Designing a minibinder for a bacterial TIR domain-containing protein

The target was a bacterial TIR domain-containing protein: MRFLLARSLWVSVSGDVFISHANEDKAAVVSPLADHLKAAGLEVWLDAFELRIGDSLRRKIDSGFAGSRFGVVVLSNSFFRKGWPQYELDGLITRYVSGEQNLLPIWHNITKDEVMAQSPSLADKIARNTAQYTIEEIAKEIADVVRPPTFDD

The starting binder was: DDDDDDDDDVDKMIRAIARLALRFVKKMEKDDDDDLPDRFKKQIRKYVRKLMSKATTAAGLAKVKKLLEKLRKIYQYLMIRQFFRVDNDDDQ

Modelled complex:
Amino acid sequence: MRFLLARSLWVSVSGDVFISHANEDKAAVVSPLADHLKAAGLEVWLDAFELRIGDSLRRKIDSGFAGSRFGVVVLSNSFFRKGWPQYELDGLITRYVSGEQNLLPIWHNITKDEVMAQSPSLADKIARNTAQYTIEEIAKEIADVVRPPTFDD
Amino acid sequence: DDDDDDDDDVDKMIRAIARLALRFVKKMEKDDDDDLPDRFKKQIRKYVRKLMSKATTAAGLAKVKKLLEKLRKIYQYLMIRQFFRVDNDDDQ
Repeated sequence: MRFLLARSLWVSVSGDVFISHANEDKAAVVSPLADHLKAAGLEVWLDAFELRIGDSLRRKIDSGFAGSRFGVVVLSNSFFRKGWPQYELDGLITRYVSGEQNLLPIWHNITKDEVMAQSPSLADKIARNTAQYTIEEIAKEIADVVRPPTFDD
Repeated sequence: DDDDDDDDDVDKMIRAIARLALRFVKKMEKDDDDDLPDRFKKQIRKYVRKLMSKATTAAGLAKVKKLLEKLRKIYQYLMIRQFFRVDNDDDQ
């Protein structure tokens, strides 16, 4: 049933950016982030990209990139509590700067030491942290990445 | 013949803009400056404006359009790299 529902959603879904997240981060980070991105004119997909215990992280991310060139992943204590094997966490890094498919991490309510305990490789790739940047500021940077300006003005 | 001279100027300007863009890519890869995407945007727009004033033929405009798409991709790359740059005391 989940597979058939996901296939139906993918047939009708394409967007500028997907947001992979733990449900616990939805109210504080994901919903406000999506609102700002939509206000900037982007199509944002978040509901199908809620991460649950037992999911394949790689498969979820691959499904997002089937419809979008860009993805966001919210890294938090709630994200890591879903229990990802190291090979799945290492696979995230290969997407950070890949040219055709780009995954942008946001750190939320998590310290570098806490990320290090989960994955030293992820801890070396710090990006935007909600403790240092407002969600509006992060959204503005993401919008510029996803829809860069033309230079013929 | 005047058209040939203008096309040569357009080609020279395209190559110059491409070299400038590559210098920004090299600077970003060396973690040189945290303002690189904004400076790229400002400098590139200035040179593209001058290029557009010279590119009056259909062939010249087609070359400029190809350059503009490459510049958008380079800017996107710079913005992605900027997203991963940390502006805190961990580097000191």

All structures and binding outcomes below were computed predictions, not experimental measurements.

1. The first candidate carried Asp35Glu in helix 2 and Gln76Arg in helix 3. Asp35 had no stable target contact, while Gln76 touched target Phe70 and Pro148 and hydrogen-bonded to Arg69 and the Val145 backbone. With these mutations, predicted binding improved, and the candidate became the template for further changes. Arg76 bonded to the backbones of both target Val145 and Val146, which may have outweighed its closeness to the target's positive Arg69. Glu35 found no lasting partner.

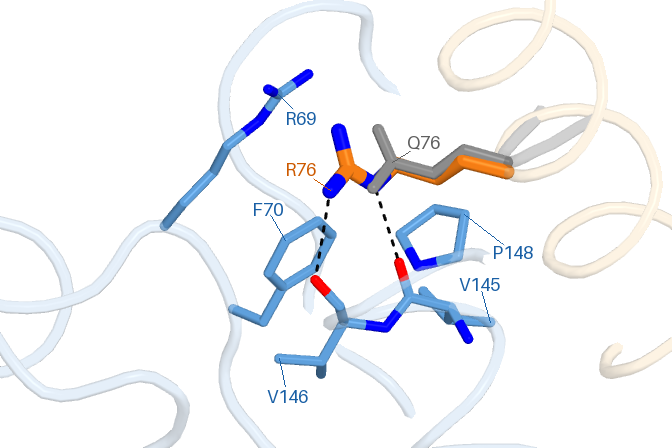
Gln76Arg near target Arg69, Val145 and Val146, with the old side chain gray, the new one orange and target residues blue. In every panel, a dashed line is a polar contact in that particular model; the text counts only contacts that most of the models share.

2. Next came Phe83Asp and Asp90Tyr. Phe83, in helix 3, lay against target Leu104, Pro105, Arg128 and Ile142, whereas the binder's loop residue Asp90 had no regular partner. Predicted engagement of the target waned sharply, and the template was kept. The candidate could not be placed reliably, but putting a charge into a largely nonpolar patch was a plausible cause.

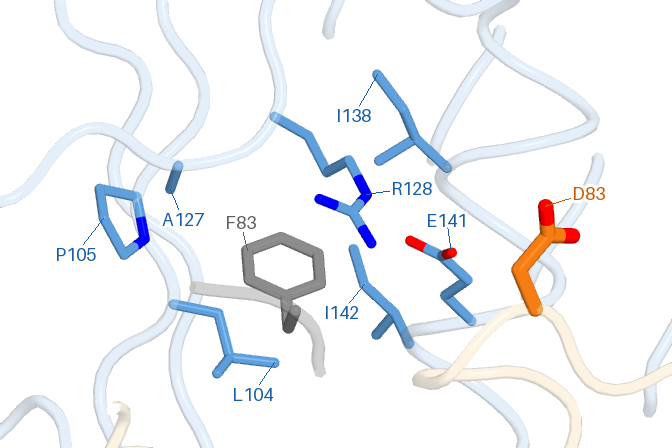
Phe83Asp, overlaid on the template's pose, near target Leu104, Pro105 and Ile142.

3. Arg45Ser was paired with Phe84Val. Arg45, in helix 2, touched target Thr150 and Phe151 and formed a salt bridge with Asp153; the binder's loop residue Phe84 contacted target Tyr96, Val97, Leu104 and Pro105. The variant was predicted to bind about equally well and was not adopted. Ser45 only grazed target Phe151, while Val84 met target Tyr96, Pro105 and Lys125. Either both mutations were tolerated or their effects cancelled.

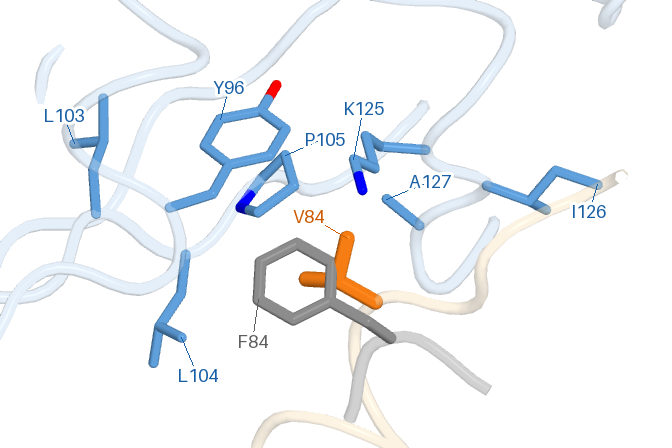
Phe84Val beside target Tyr96, Pro105 and Lys125.

4. This candidate combined Arg76Leu and Phe84Ile. Arg76 had bonded to the target backbone, and Phe84 had covered the patch around target Tyr96. With both applied, computed binding went down steeply, and the template stood. Leu76 still touched target Phe70 and Val145, but its side chain could not donate hydrogen bonds, and binder Arg72 also lost its bonds to the target backbone. Those losses probably mattered, since Ile84 made the same contacts as the earlier valine.

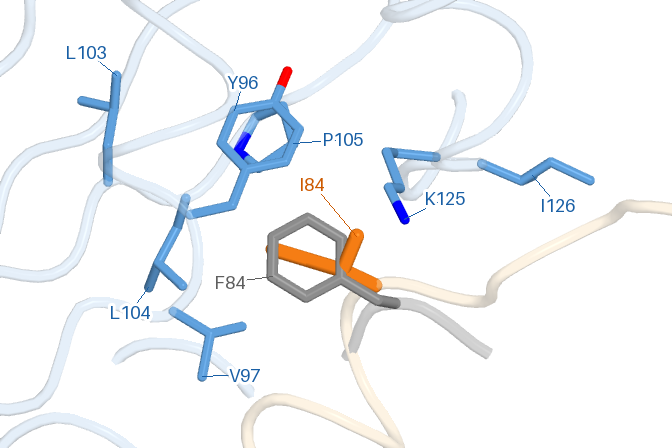
Phe84Ile beside target Tyr96, Val97, Pro105 and Lys125.

5. Phe84Ile returned alongside Gln82Lys in helix 3. Gln82 had bonded to target Arg128 through its own backbone, and Phe84 had rested on the target's Tyr96 patch. The predicted effect was stronger binding, and both mutations entered the template. Lys82 kept the backbone bond and added a salt bridge to target Glu141. Ile84 touched target Tyr96, Pro105 and Lys125, and binder Arg85 gained a backbone-to-backbone bond with target Ile126. Charge pairing and a better-seated loop may both have contributed.

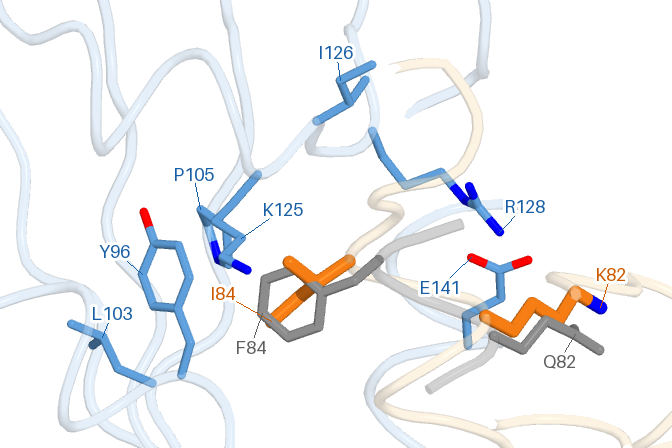
Phe84Ile and Gln82Lys with target Tyr96, Pro105, Arg128 and Glu141.

6. Met79Tyr and Arg85His followed. Met79, in helix 3, rested on target Glu141 and Asp144, while Arg85 bonded to target Ile126 and sat near the like-charged Arg128. For this pair, modelled binding suffered greatly, and neither was kept. Tyr79 hydrogen-bonded to target Asp144, but binder Tyr75 lost its own bond there, suggesting competition. His85 retained the backbone bond and added one to target Arg128. These contacts did not readily explain so large a decline.

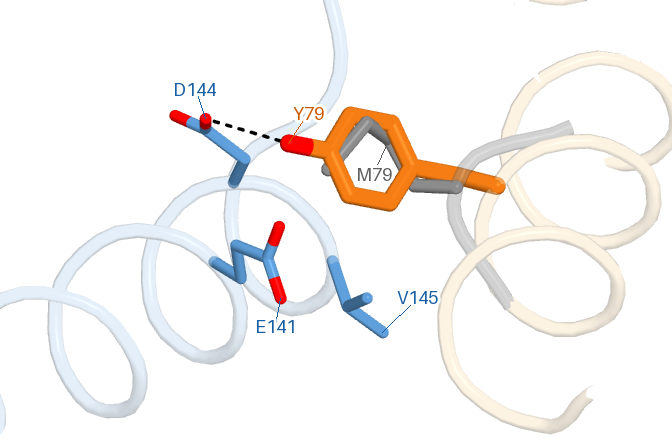
Met79Tyr with target Glu141, Asp144 and Val145.

7. Arg76Phe and Tyr77Lys changed neighbors in helix 3. Arg76 had bonded to the backbones of target Val145 and Val146, and Tyr77 had touched target Val97. Predicted engagement fell away markedly, leaving the template unchanged. Phe76 lay against target Phe70, Asn102 and Val145 without those bonds, and Lys77 had no stable contact. As with leucine, nonpolar packing at binder position 76 seemed a poor substitute for hydrogen bonding.

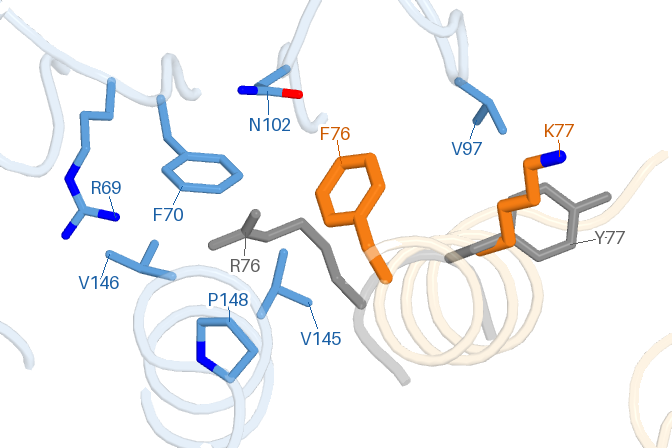
Arg76Phe and Tyr77Lys near target Phe70, Val97 and Val145.

8. The next mutations were Phe40Ile in helix 2 and Arg72Ile in helix 3. Both original residues touched target Phe151, and Arg72 also bonded to the backbones of target Pro148 and Pro149. The variant was predicted to bind far worse and was set aside. Ile40 lost steady contact, while Ile72 touched target Leu9, Trp10 and Pro148 without hydrogen bonding. Further contacts with target Leu5 and Ala6 suggested that the interface had rearranged as its grip around Phe151 loosened.

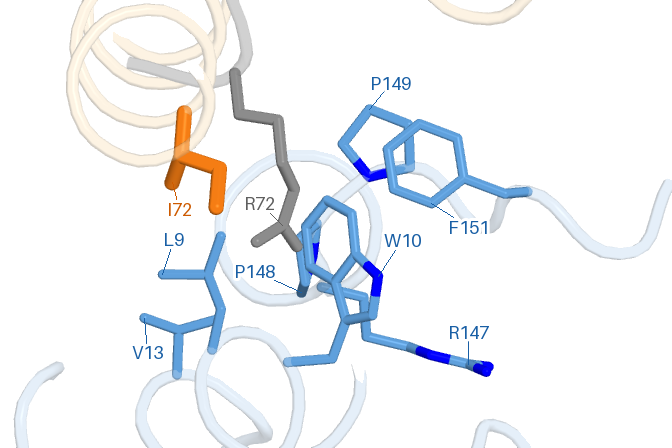
Arg72Ile with target Leu9, Trp10, Pro148 and Phe151.

9. Arg45His was tried with Arg72Glu. Arg45 had paired with target Asp153, and Arg72 had run along target Pro148 through Phe151. With these applied, computed binding went down substantially, so the template remained. His45 still touched target Phe151 and Asp153, but Glu72 merely brushed target Pro148 and Phe151. Glutamate could not replace arginine as a hydrogen-bond donor, and its charge probably suited the target's acidic tail poorly.

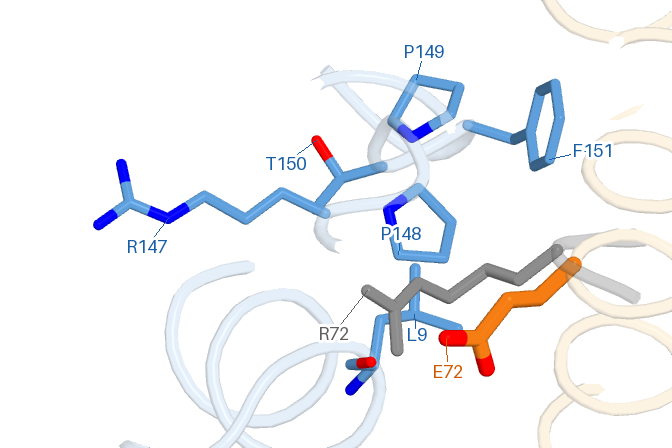
Arg72Glu near target Pro148, Pro149 and Phe151.

10. Ile44Tyr and Lys82Tyr introduced two aromatic rings. Ile44, in helix 2, had contacted target Phe151, and Lys82 had engaged target Arg128 and Glu141. The expected effect was much weaker binding, and both were discarded. Tyr44 met target Pro148 and Pro149 instead, and binder Phe40, Lys41 and Arg45 all lost target Phe151, as though the larger ring had crowded it out. Tyr82 leaned on target Arg128 but gave up the salt bridge.

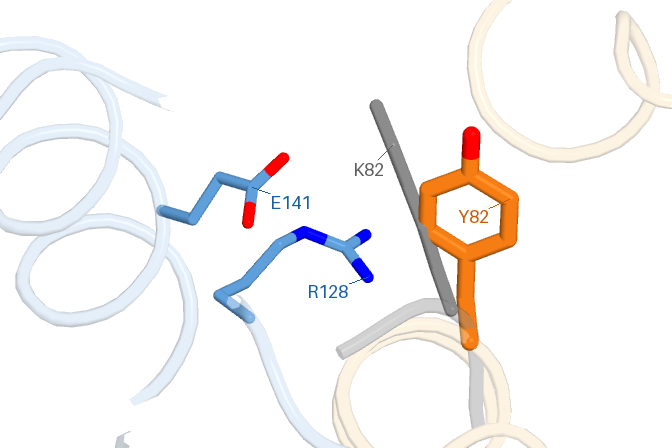
Lys82Tyr with target Arg128 and Glu141.

11. Arg76Asn was combined with Met79Tyr. Arg76 had reached the target backbone at Val145 and Val146, and Met79 had touched target Glu141 and Asp144. Here, predicted binding suffered severely, and the template was retained. No dependable pose emerged to explain why. Asparagine may have been too short to bond as glutamine and arginine had, although Met79Tyr had also featured in an earlier large decline.

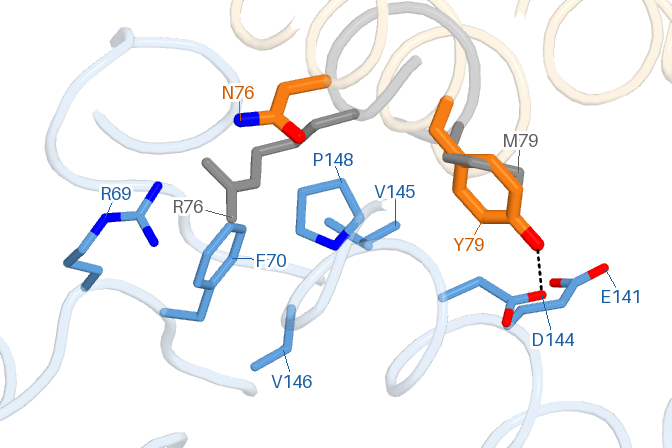
Arg76Asn and Met79Tyr near target Glu141, Asp144, Val145 and Val146.

12. Arg45Ser reappeared with Phe83Trp. Arg45 had contacted target Phe151 and Asp153, while Phe83 sat among target Leu104, Pro105, Arg128, Ile138, Glu141 and Ile142. Modelled engagement waned, and the candidate was dropped. Trp83 kept those neighbors and added a bond to the target's Pro105 backbone, whereas Ser45 lost the salt bridge and nearby packing thinned. Since Arg45Ser had appeared in a neutral candidate, the cause remained unclear.

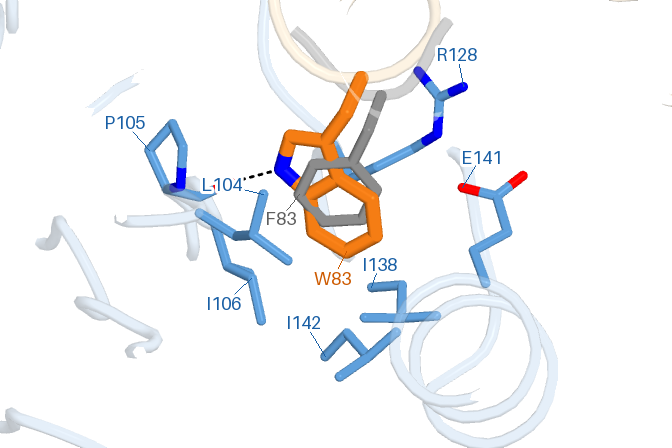
Phe83Trp among target Leu104, Pro105, Ile138 and Ile142.

13. This candidate carried Val48Pro and Ile84Leu. Val48, in helix 2, had touched target Phe151, and Ile84 had touched target Tyr96, Pro105 and Lys125. The variant was predicted to bind worse and was not carried forward. Pro48 kept its contact, but binder Arg45 lost target Phe151 and Asp153, perhaps because proline distorted the helix. Leu84 also no longer reached target Lys125.

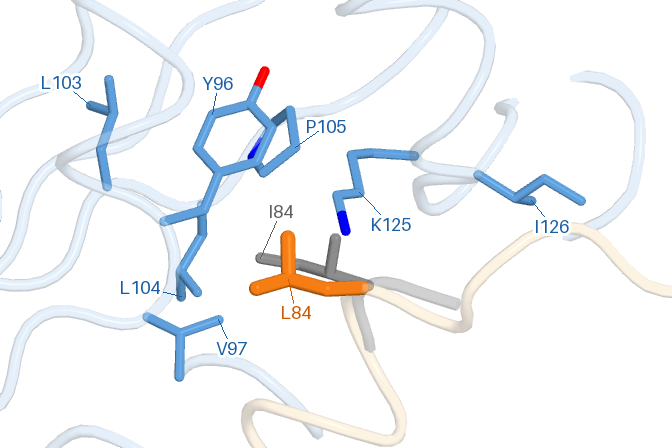
Ile84Leu beside target Tyr96, Pro105 and Lys125.

14. Leu68Lys and Lys82Arg both lay in helix 3. Leu68 had rested against target Phe151 and Asp152, and Lys82 had paired with target Glu141. With these applied, computed binding went down, and the template stayed. Lys68 gained a salt bridge to target Asp152, but binder Lys41, Arg45 and Tyr75 lost contact with target Phe151. Arg82 lacked the bridge to target Glu141 and sat near the positive Arg128. Looser packing and repulsion may have outweighed the new charge pair.

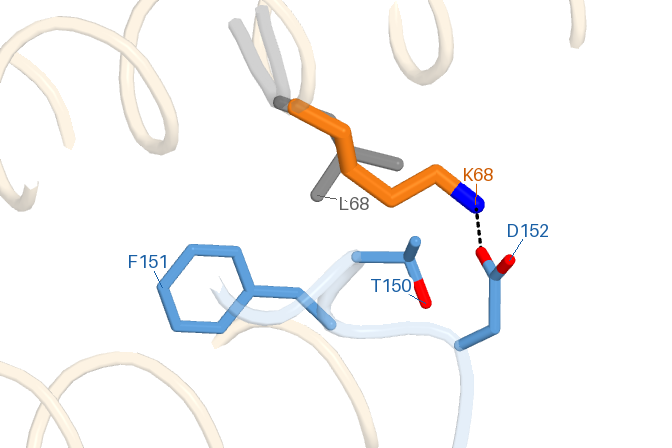
Leu68Lys with target Thr150, Phe151 and Asp152.

15. Ile44Leu was paired with Ile80Trp. Ile44 had touched target Phe151, and Ile80, in helix 3, had touched target Asn102 and Val145. The predicted effect was much weaker binding, and neither mutation was kept. Leu44 held its contact, while Trp80 instead met target Tyr96 and Val97, bonding to the Tyr96 backbone. Tryptophan may have been too bulky for the original site, but the contacts left the size of the loss unexplained.

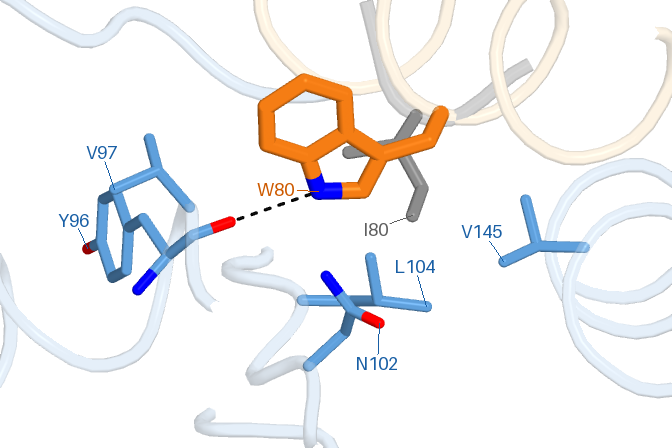
Ile80Trp near target Tyr96, Val97, Asn102 and Val145.

The best design was candidate 5, carrying Asp35Glu, Gln76Arg, Gln82Lys and Phe84Ile, and it was predicted to bind far better than the starting binder. Its sequence was: DDDDDDDDDVDKMIRAIARLALRFVKKMEKDDDDELPDRFKKQIRKYVRKLMSKATTAAGLAKVKKLLEKLRKIYRYLMIRKFIRVDNDDDQ

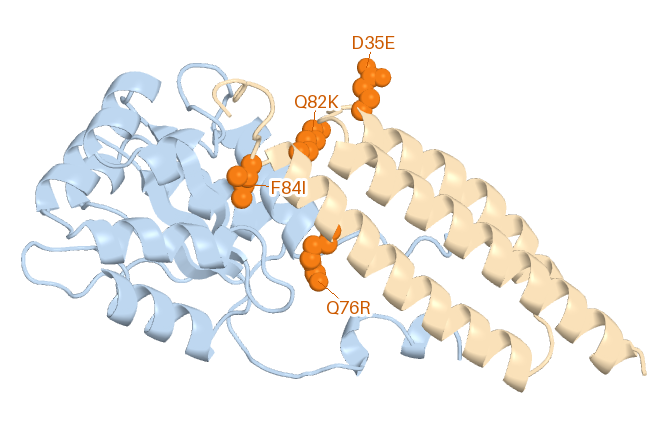
The final complex, with the target pale blue, the binder pale orange and side chains that differ from the start as orange spheres.

The predictions favored a binder that held two regions of the target. Around target Phe151, they favored a largely nonpolar cradle of binder Phe40, Ile44, Val48, Leu68, Leu71 and Tyr75. Beside it, they preferred long hydrogen-bond donors at binder positions 72 and 76, where arginines reached the target backbone. In the second region, they favored binder Phe83 against target Leu104, Pro105 and Ile142, lysine at 82 opposite target Glu141, and a compact branched residue such as isoleucine at 84. Medium-sized nonpolar residues at binder positions 79 and 80 linked the two regions.

The predictions disfavored replacing either anchoring arginine, placing proline in helix 2, introducing charge at binder positions 68 or 83, and adding large rings at 44, 79, 80 or 82, even where a new polar contact formed. Because the mutations came in pairs, these preferences for individual positions remained inferences.